Biochemist: The site on this DUF2116 family Zn-ribbon domain-containing protein from Bacteroidota mixes greasy and aromatic side chains with lysines and a glutamate. How does a nanobody cover the hydrophobic parts without stranding polar groups away from water?

The target sequence is: MTTTLNCKYCNEPLSGRADKIFCDPYCKSAFQYLKRKEKPKSLFEKVDKQLKLNRKILKQHNKIGVTTVREESLLDEGFNPKYFTNYWKNEKGDVYLFCYEYGFLRKFDKRKKLHRFVLVQWQAYMNSA

The starting nanobody, numbered sequentially along its chain, is: QVQLQESGGGSVQAGGSLTLSCAASGYTDSIAIMGWFRQAPGKENEGVAAINLINGRATYADSVKGRFTISRDNAKDTVYLRMNSLKPEDTAIYYCASFNILSSSDDALEYWGQGTQVTVSS

Backbone model:
């Protein structure tokens, strides 16, 4: 018993040969194009996209060069603190991580019992450290 | 221990002007950046202006550029926010904050004032 098949691209009923998969060469080409677009991204592309997203989020929240924001707010926007380009350590040992010129430091706010990010922007004095 | 005291808030008609002051006392020689933040009812706290106390550079939110000016008086450890051409949407509680990025611990990283109300009537 042979079941009737539909075109894999346009889903219209197929006629003719029992092994036919596509209506015509156009549907075949369009389907193969879609399958190529489903390929996993390279590590480079994944990291590059996340760093750019991180920088955008940090910039959006830090309009004036310094601010503080709840961790949850940034994470909900897609910020991922594992992805950064460089760091700066102050004299007390606090490590500020940077997505290019926009930096962050995770702190626990004891009064509100939540984690916050202190957002900073790269300054000339950080070049010497 | 840094203590911040805001002053200069009040009510004004749209188009008017106000100047806010923030006096810092305590370990003021460790402060690198001071800034003004505001919170309107039902809205998130937002940065308005900041000044780098080391080099004097000022930065502004886009919504206040050309209308607000932040300045400092290093002799008195005082930061000012001159607000011109005020609009009803500038109505908020304005907070002064200081940030010690150069040397900090969890308890010394940032300090906040109590806030001062600015109300702009249409």
């Amino acid at each position: 018993m042979t079941t009737t098949l539909n075109c894999k691209y346009c889903n219209e009923p197929l006629s003719g040969r029992a092994d036919k998969i596509f209506c015509d060469p156009y549907c075949k080409s369009a389907f193969q194009y879609l399958k190529r677009k489903e390929k996993p991204k390279s590590l480079f592309e994944k990291v590059d996209k996340q760093l750019k997203l991180n920088r955008k989020i940090l910039k959006q929240h830090n309009k004036i060069g310094v601010t503080t924001v709840r961790e949850e707010s940034l994470l909900d926007e897609g910020f991922n603190p594992k992805y950064f380009t460089n760091y700066w350590k102050n004299e007390k040992g606090d490590v500020y991580l940077f997505c290019y010129e926009y930096g962050f430091l995770r702190k626990f706010d004891k009064r509100k019992k939540l984690h916050r990010f202190v957002l900073v922007q790269w300054q000339a004095y950080m070049n010497s450290a | 221990q840094v203590q911040l005291q805001e002053s200069g808030g009040g009510s004004v008609q749209a188009g008017g002007s106000l100047t806010l002051s923030c006096a810092a006392s305590g370990y003021t020689d460790s402060i690198a950046i001071m800034g003004w933040f505001r919170q309107a009812p039902g809205k998130e706290n937002e940065g308005v202006a900041a000044i780098n106390l080391i080099n004097g550079r000022a930065t502004y939110a886009d919504s206040v550029k050309g209308r607000f000016t932040i300045s400092r008086d290093n002799a008195k450890d005082t930061v000012y926010l001159r607000m011109n051409s005020l609009k009803p949407e500038d109505t908020a509680i304005y907070y002064c904050a200081s940030f010690n990025i150069l040397s900090s611990s969890d308890d010394a990283l940032e300090y906040w004032g109590q806030g001062t109300q600015v109300t702009v009537s249409s």

Structural biologist: Every structure here is computed, and each change in binding is a model's estimate, not a measurement. Initially, the binder's I33 and F99 cover target V66, while its F37, A50 and T59 surround target I64. CDR3 also reaches toward the target's aromatic residues. Each round is compared with the baseline, the best design so far.

Biochemist: What does I101→Y in CDR3 do?

Structural biologist: It is predicted to weaken binding sharply. The isoleucine rests against target Y96 and V120, and its backbone hydrogen-bonds to target N90. With tyrosine, the model cannot place the binder reliably, perhaps because the ring is too long for that space. The starting design stays.

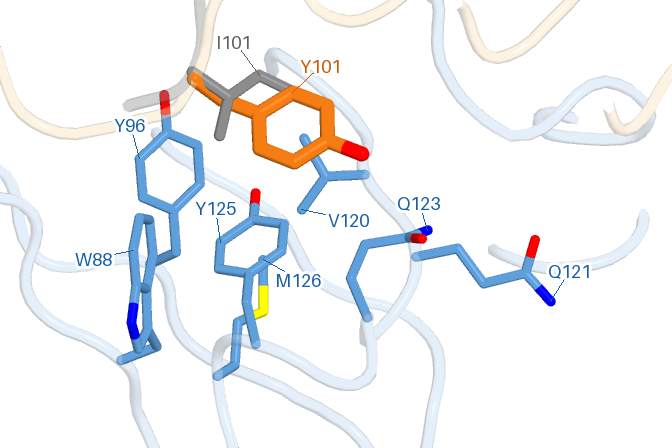
I101→Y near target W88, Y96 and V120, with the old side chain gray, the new one orange and target residues blue. These views use one predicted model apiece and draw its polar contacts as dashes; the text goes by what most predictions agree on, which may be fewer bonds.

Biochemist: And L109→F, further along CDR3?

Structural biologist: This too is predicted to weaken binding greatly, and is dropped. Leucine only grazes target Y96, L105 and K107, yet phenylalanine leaves no dependable complex. Light contact need not mean spare room.

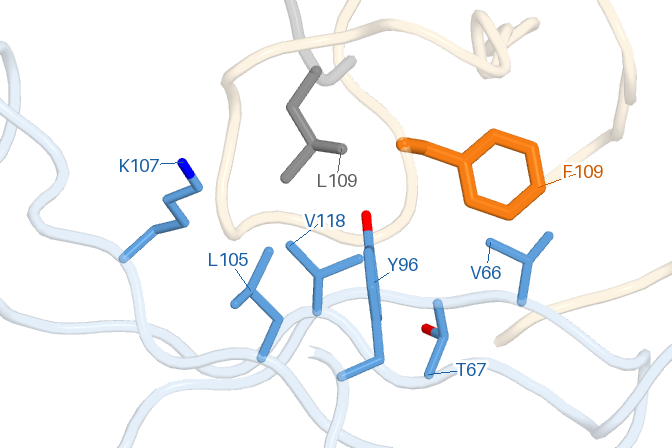
L109→F near target Y96, L105 and K107.

Biochemist: What about S104→T in the same loop?

Structural biologist: Threonine is predicted to strengthen binding, giving a new baseline. Either residue merely brushes target K92, while elsewhere binder E110 gains a hydrogen bond to target T68. The branched side chain may adjust the loop's shape, but local contacts don't explain the gain.

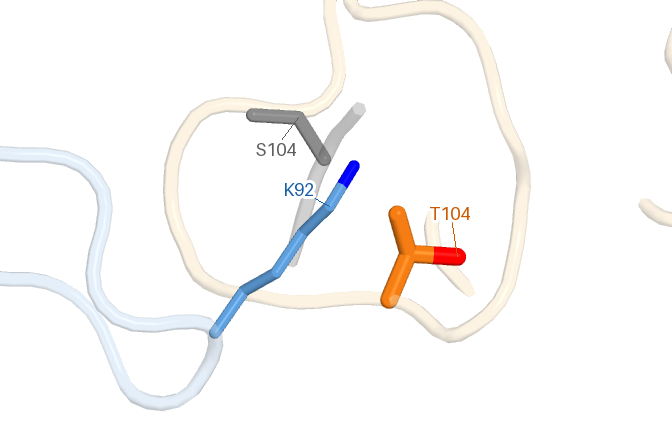
S104→T beside target K92.

Biochemist: How does L109→V fare?

Structural biologist: It is predicted to weaken binding severely, so leucine stays. In this baseline, leucine lies against target L105; with valine, the binder's placement is uncertain. Since both larger and smaller replacements lose, I infer that shape matters beyond hydrophobicity.

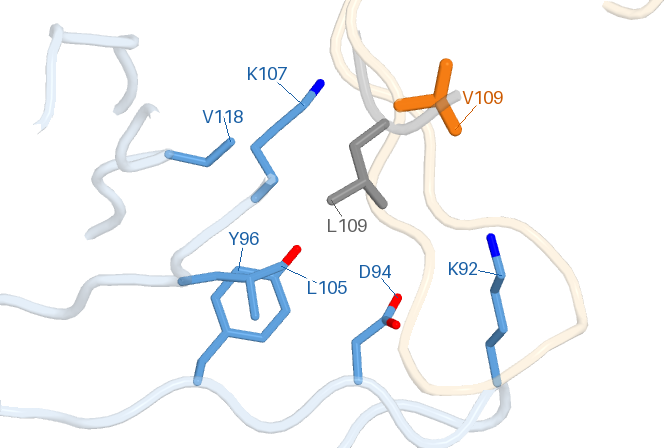
L109→V near target Y96, L105 and V118.

Biochemist: Suppose F99→M and L102→E come together in CDR3?

Structural biologist: The pair is predicted to weaken binding substantially and is discarded. Binder F99 covers target V66 and T67, and binder L102 meets target W88 and Y125. No convincing arrangement remains. Losing a flat ring or putting charge against aromatics could each be costly, but their effects are inseparable here.

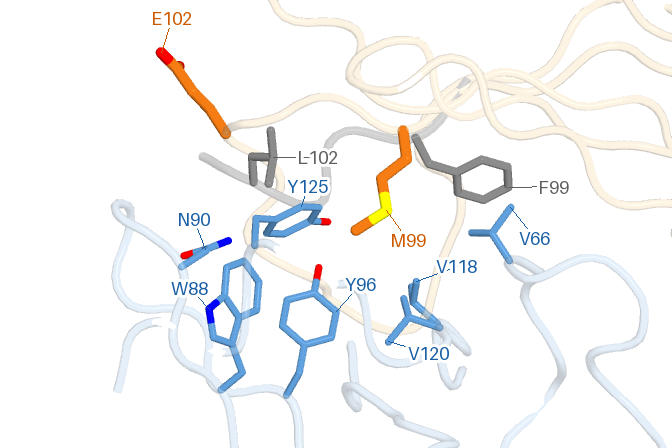
F99→M and L102→E near target V66, W88 and Y125.

Biochemist: What happens with A50→M in CDR2?

Structural biologist: Methionine is predicted to weaken binding markedly, and alanine is kept. Its methyl group sits against target I64, whereas the variant has no trustworthy bound structure. A longer chain may not fit there.

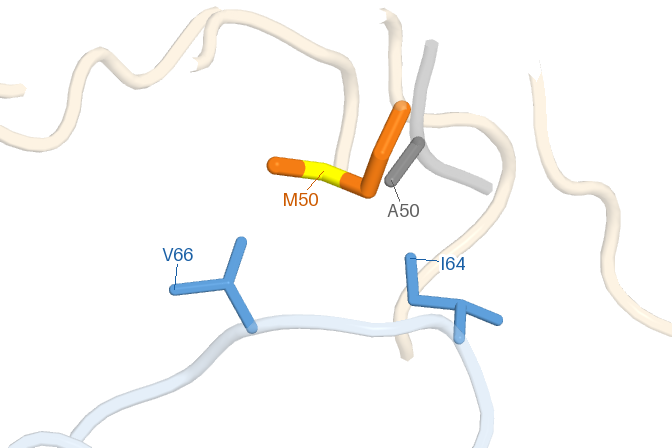
A50→M near target I64 and V66.

Biochemist: And S103→G, back in CDR3?

Structural biologist: That is predicted to strengthen binding greatly, and it joins T104 in the baseline. Serine leans on target K92, but glycine hydrogen-bonds to it, backbone to backbone. Having no side chain probably lets the loop approach or bend as that pairing requires. The gain comes despite binder F99 leaving target T67 and binder E110 losing its hydrogen bond to target T68.

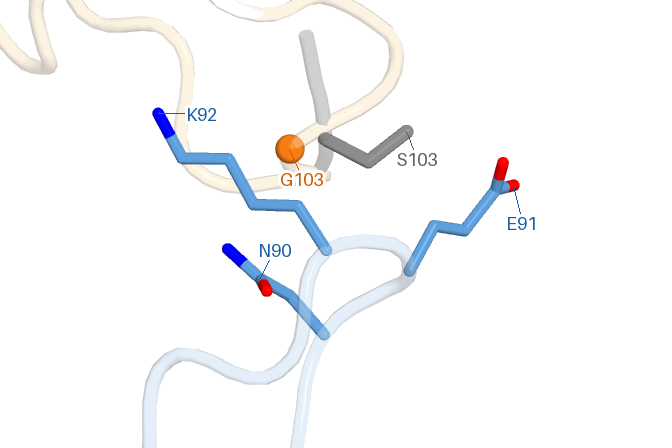
S103→G beside target N90, E91 and K92.

Biochemist: What does the CDR3 substitution D107→F bring?

Structural biologist: It is predicted to weaken binding considerably and is not retained. Binder D107 makes a backbone hydrogen bond to target K92, which phenylalanine only skims. Swapping a small charged group for a ring may shift the loop without offering useful contact in return.

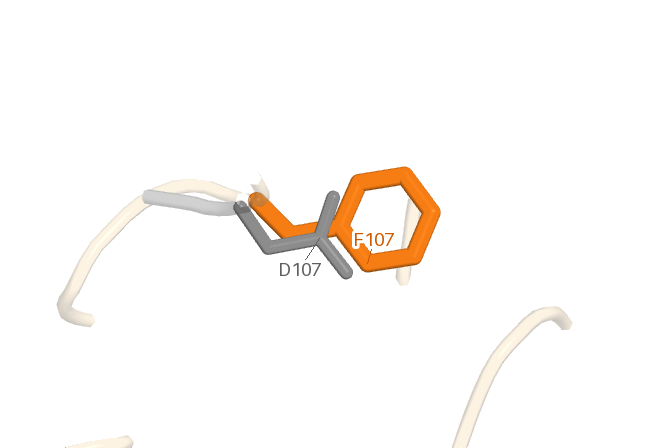
D107→F, with no target residue close enough to be drawn.

Biochemist: How about L102→P with G103→S?

Structural biologist: Together they are predicted to weaken binding drastically, leaving the baseline unchanged. Binder L102 touches target Y125, and the backbones of L102 and G103 pair with target E91 and K92. The variant cannot be docked with confidence. Restoring serine reverses an earlier gain, but proline's share is unclear from this round.

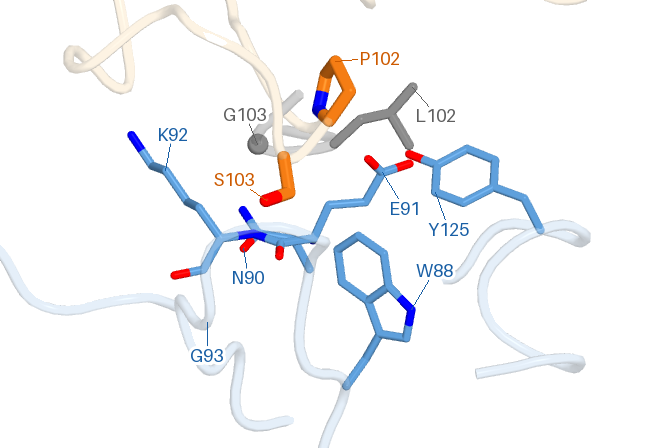
L102→P and G103→S near target E91, K92 and Y125.

Biochemist: What of A32→S in CDR1 with D106→R in CDR3?

Structural biologist: This combination is predicted to strengthen binding, and both enter the baseline. Neither residue at binder position 32 has a consistent target contact, and position 106 stays at the fringe of target K92. The contacts don't explain the improvement, and neither substitution can be credited alone.

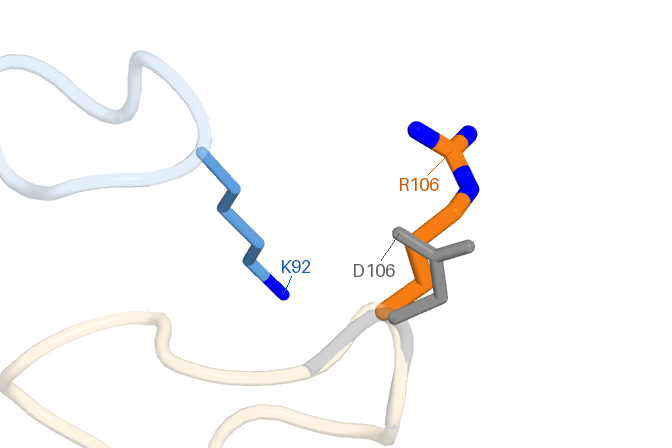
D106→R beside target K92.

Biochemist: And T59→W in CDR2 with T104→L?

Structural biologist: These are predicted to weaken binding heavily, so both threonines remain. Binder T59 sits against target I64, and binder T104 just reaches target E91. The variant's position becomes unreliable. Tryptophan might crowd the interface, or leucine might disturb the loop.

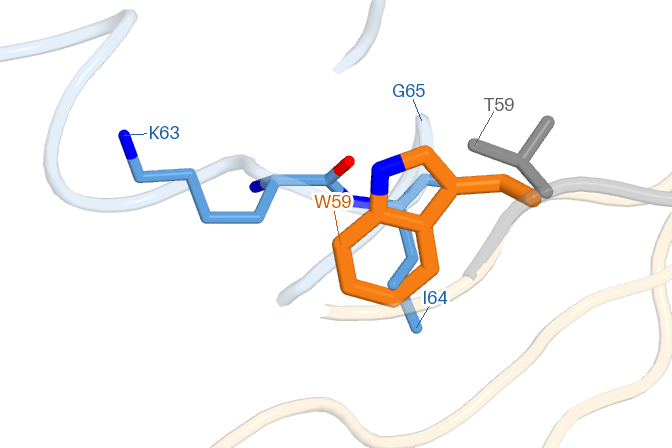
T59→W near target K63, I64 and G65.

Biochemist: What does L102→P do by itself?

Structural biologist: Even with G103 intact, it is predicted to weaken binding sharply and is set aside. Leucine lies against target W88 and Y125, with its backbone bonded to target E91; proline yields no credible complex. Proline has less reach, lacks an amide hydrogen and restricts the backbone, so it plausibly disrupts both roles.

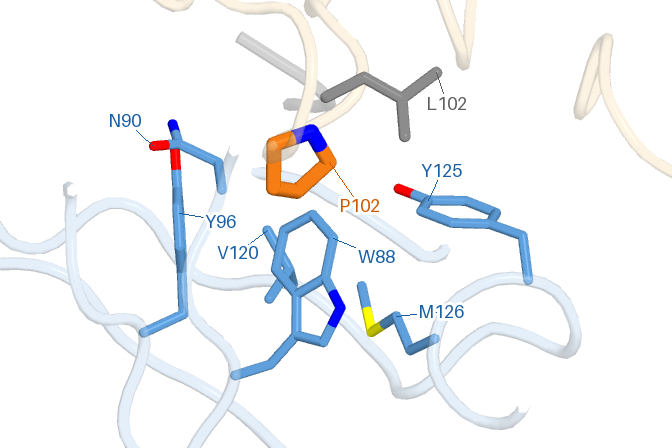
L102→P near target W88, N90 and Y125.

Biochemist: How does A50→P compare?

Structural biologist: It is predicted to weaken binding by a wide margin, so alanine stays. Proline still meets target I64, but binder N52 loses its hydrogen bond to target Q123, and binder I54 leaves target Y125. The constrained backbone may displace the rest of CDR2.

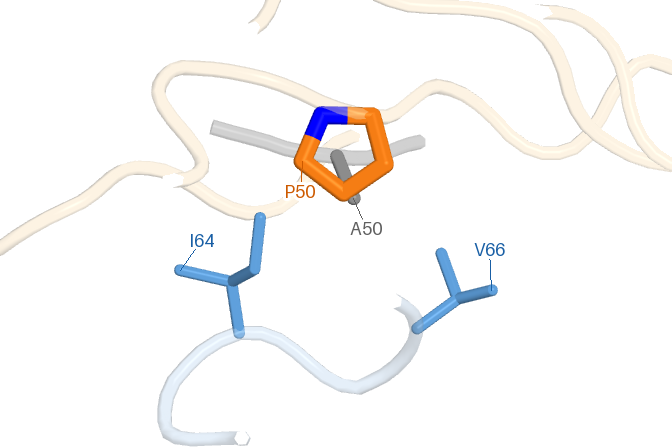
A50→P near target I64 and V66.

Biochemist: What comes of G103→N with R106→L?

Structural biologist: The pair is predicted to weaken binding greatly and is not adopted. Asparagine touches target E91 and K92 and hydrogen-bonds to E91. Leucine, where arginine only brushed target K92, meets target D94 and L105 and makes a backbone hydrogen bond to target K107. However, binder positions 103 and 107 lose their backbone bonds to target K92. The new contacts apparently cannot compensate, though either substitution could be responsible.

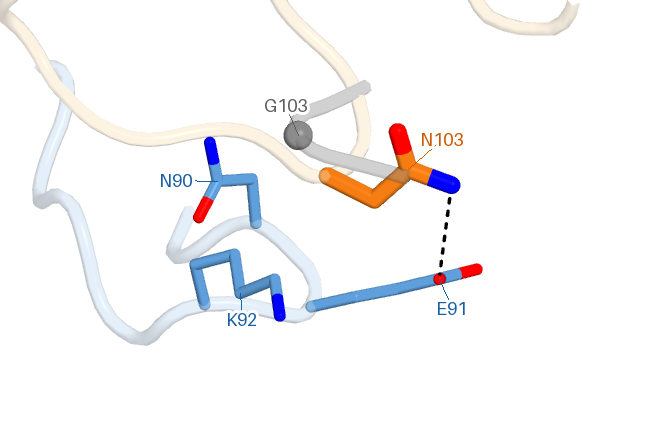
G103→N beside target N90, E91 and K92.

Biochemist: And A50→R?

Structural biologist: Arginine is predicted to weaken binding severely, and the baseline holds. Alanine's contact with target I64 gives way to an unresolved placement. With methionine and proline also losing, this position seems to need a small residue that leaves the backbone undistorted.

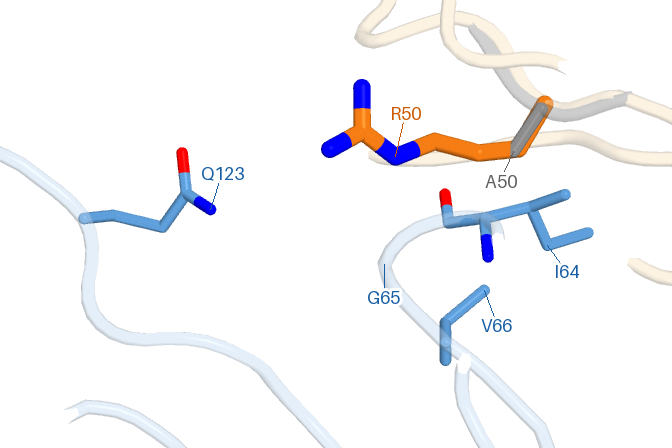
A50→R near target I64, V66 and Q123.

Biochemist: What about E110→N in CDR3?

Structural biologist: It is predicted to weaken binding, though less steeply, and glutamate is kept. Binder E110 rests on target T68 and forms a salt bridge with target K107. The shorter, neutral asparagine offers that lysine only a hydrogen bond, which probably explains part of the loss. Binder F99 and L109 gain contact with target T67 and L105, respectively, but CDR2 loses its hold on target Q123 and Y125.

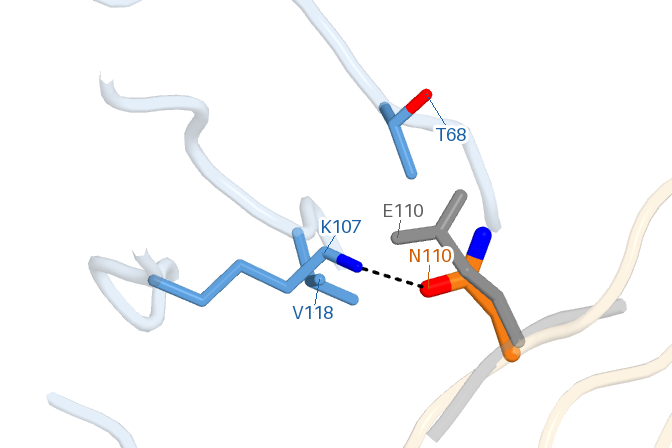
E110→N near target T68, K107 and V118.

Biochemist: How do F99→W and G103→H perform together?

Structural biologist: They are predicted to weaken binding substantially, and neither is kept. Tryptophan preserves phenylalanine's contact with target V66, adds T67 and hydrogen-bonds to T68, as binder E110 now does too. But histidine leans on target K92 without glycine's backbone bond, binder N52 loses target Q123, and framework W112 leaves target T68. Losing the backbone pairing fits the earlier pattern, although tryptophan may also contribute.

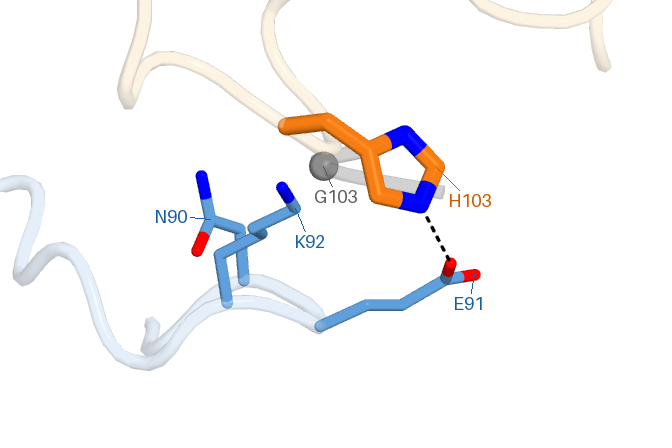
G103→H beside target N90, E91 and K92.

Biochemist: Which design comes out best overall?

Structural biologist: The one carrying A32→S, S103→G, S104→T and D106→R. Its interface is confidently modelled, and it is predicted to bind much more strongly than the start.

Its sequence is: QVQLQESGGGSVQAGGSLTLSCAASGYTDSISIMGWFRQAPGKENEGVAAINLINGRATYADSVKGRFTISRDNAKDTVYLRMNSLKPEDTAIYYCASFNILGTSRDALEYWGQGTQVTVSS

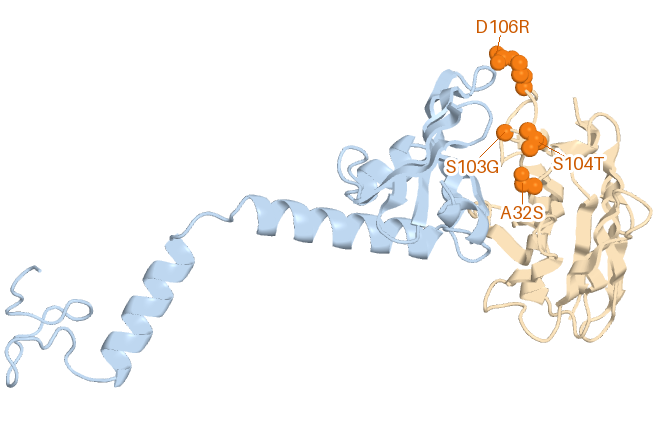
The whole final complex, with the target pale blue, the binder pale orange and side chains that differ from the start as orange spheres.

Biochemist: So what does this target want from a binder?

Structural biologist: The predictions favor a CDR3 whose backbone hydrogen-bonds along target N90, E91 and K92, through binder I101, L102, G103 and D107. Glycine at 103 gives the clearest gain, and threonine at 104 also helps. Binder S32 and R106 are supported only as a pair.

They also favor well-fitted aliphatic side chains: binder I101 against target W88, Y96 and V120, binder L102 against target W88 and Y125, and binder L109 against target V118. Around target I64 and V66, the preferred arrangement keeps a small A50 with I33, F37, T59 and F99. An acidic E110 suits target K107, while binder N52, I54 and W112 meet target Q123, Y125 and T68, respectively. Some of these positions are never varied alone, or at all, so their preferences are less certain.

The predictions disfavor bulk at binder position 50, the aromatic replacements at 101, 107 and 109, valine at 109, proline at 50 or 102, and a neutral amide at 110. Above all, they argue against trading the backbone pairing with target K92 for extra side-chain contact.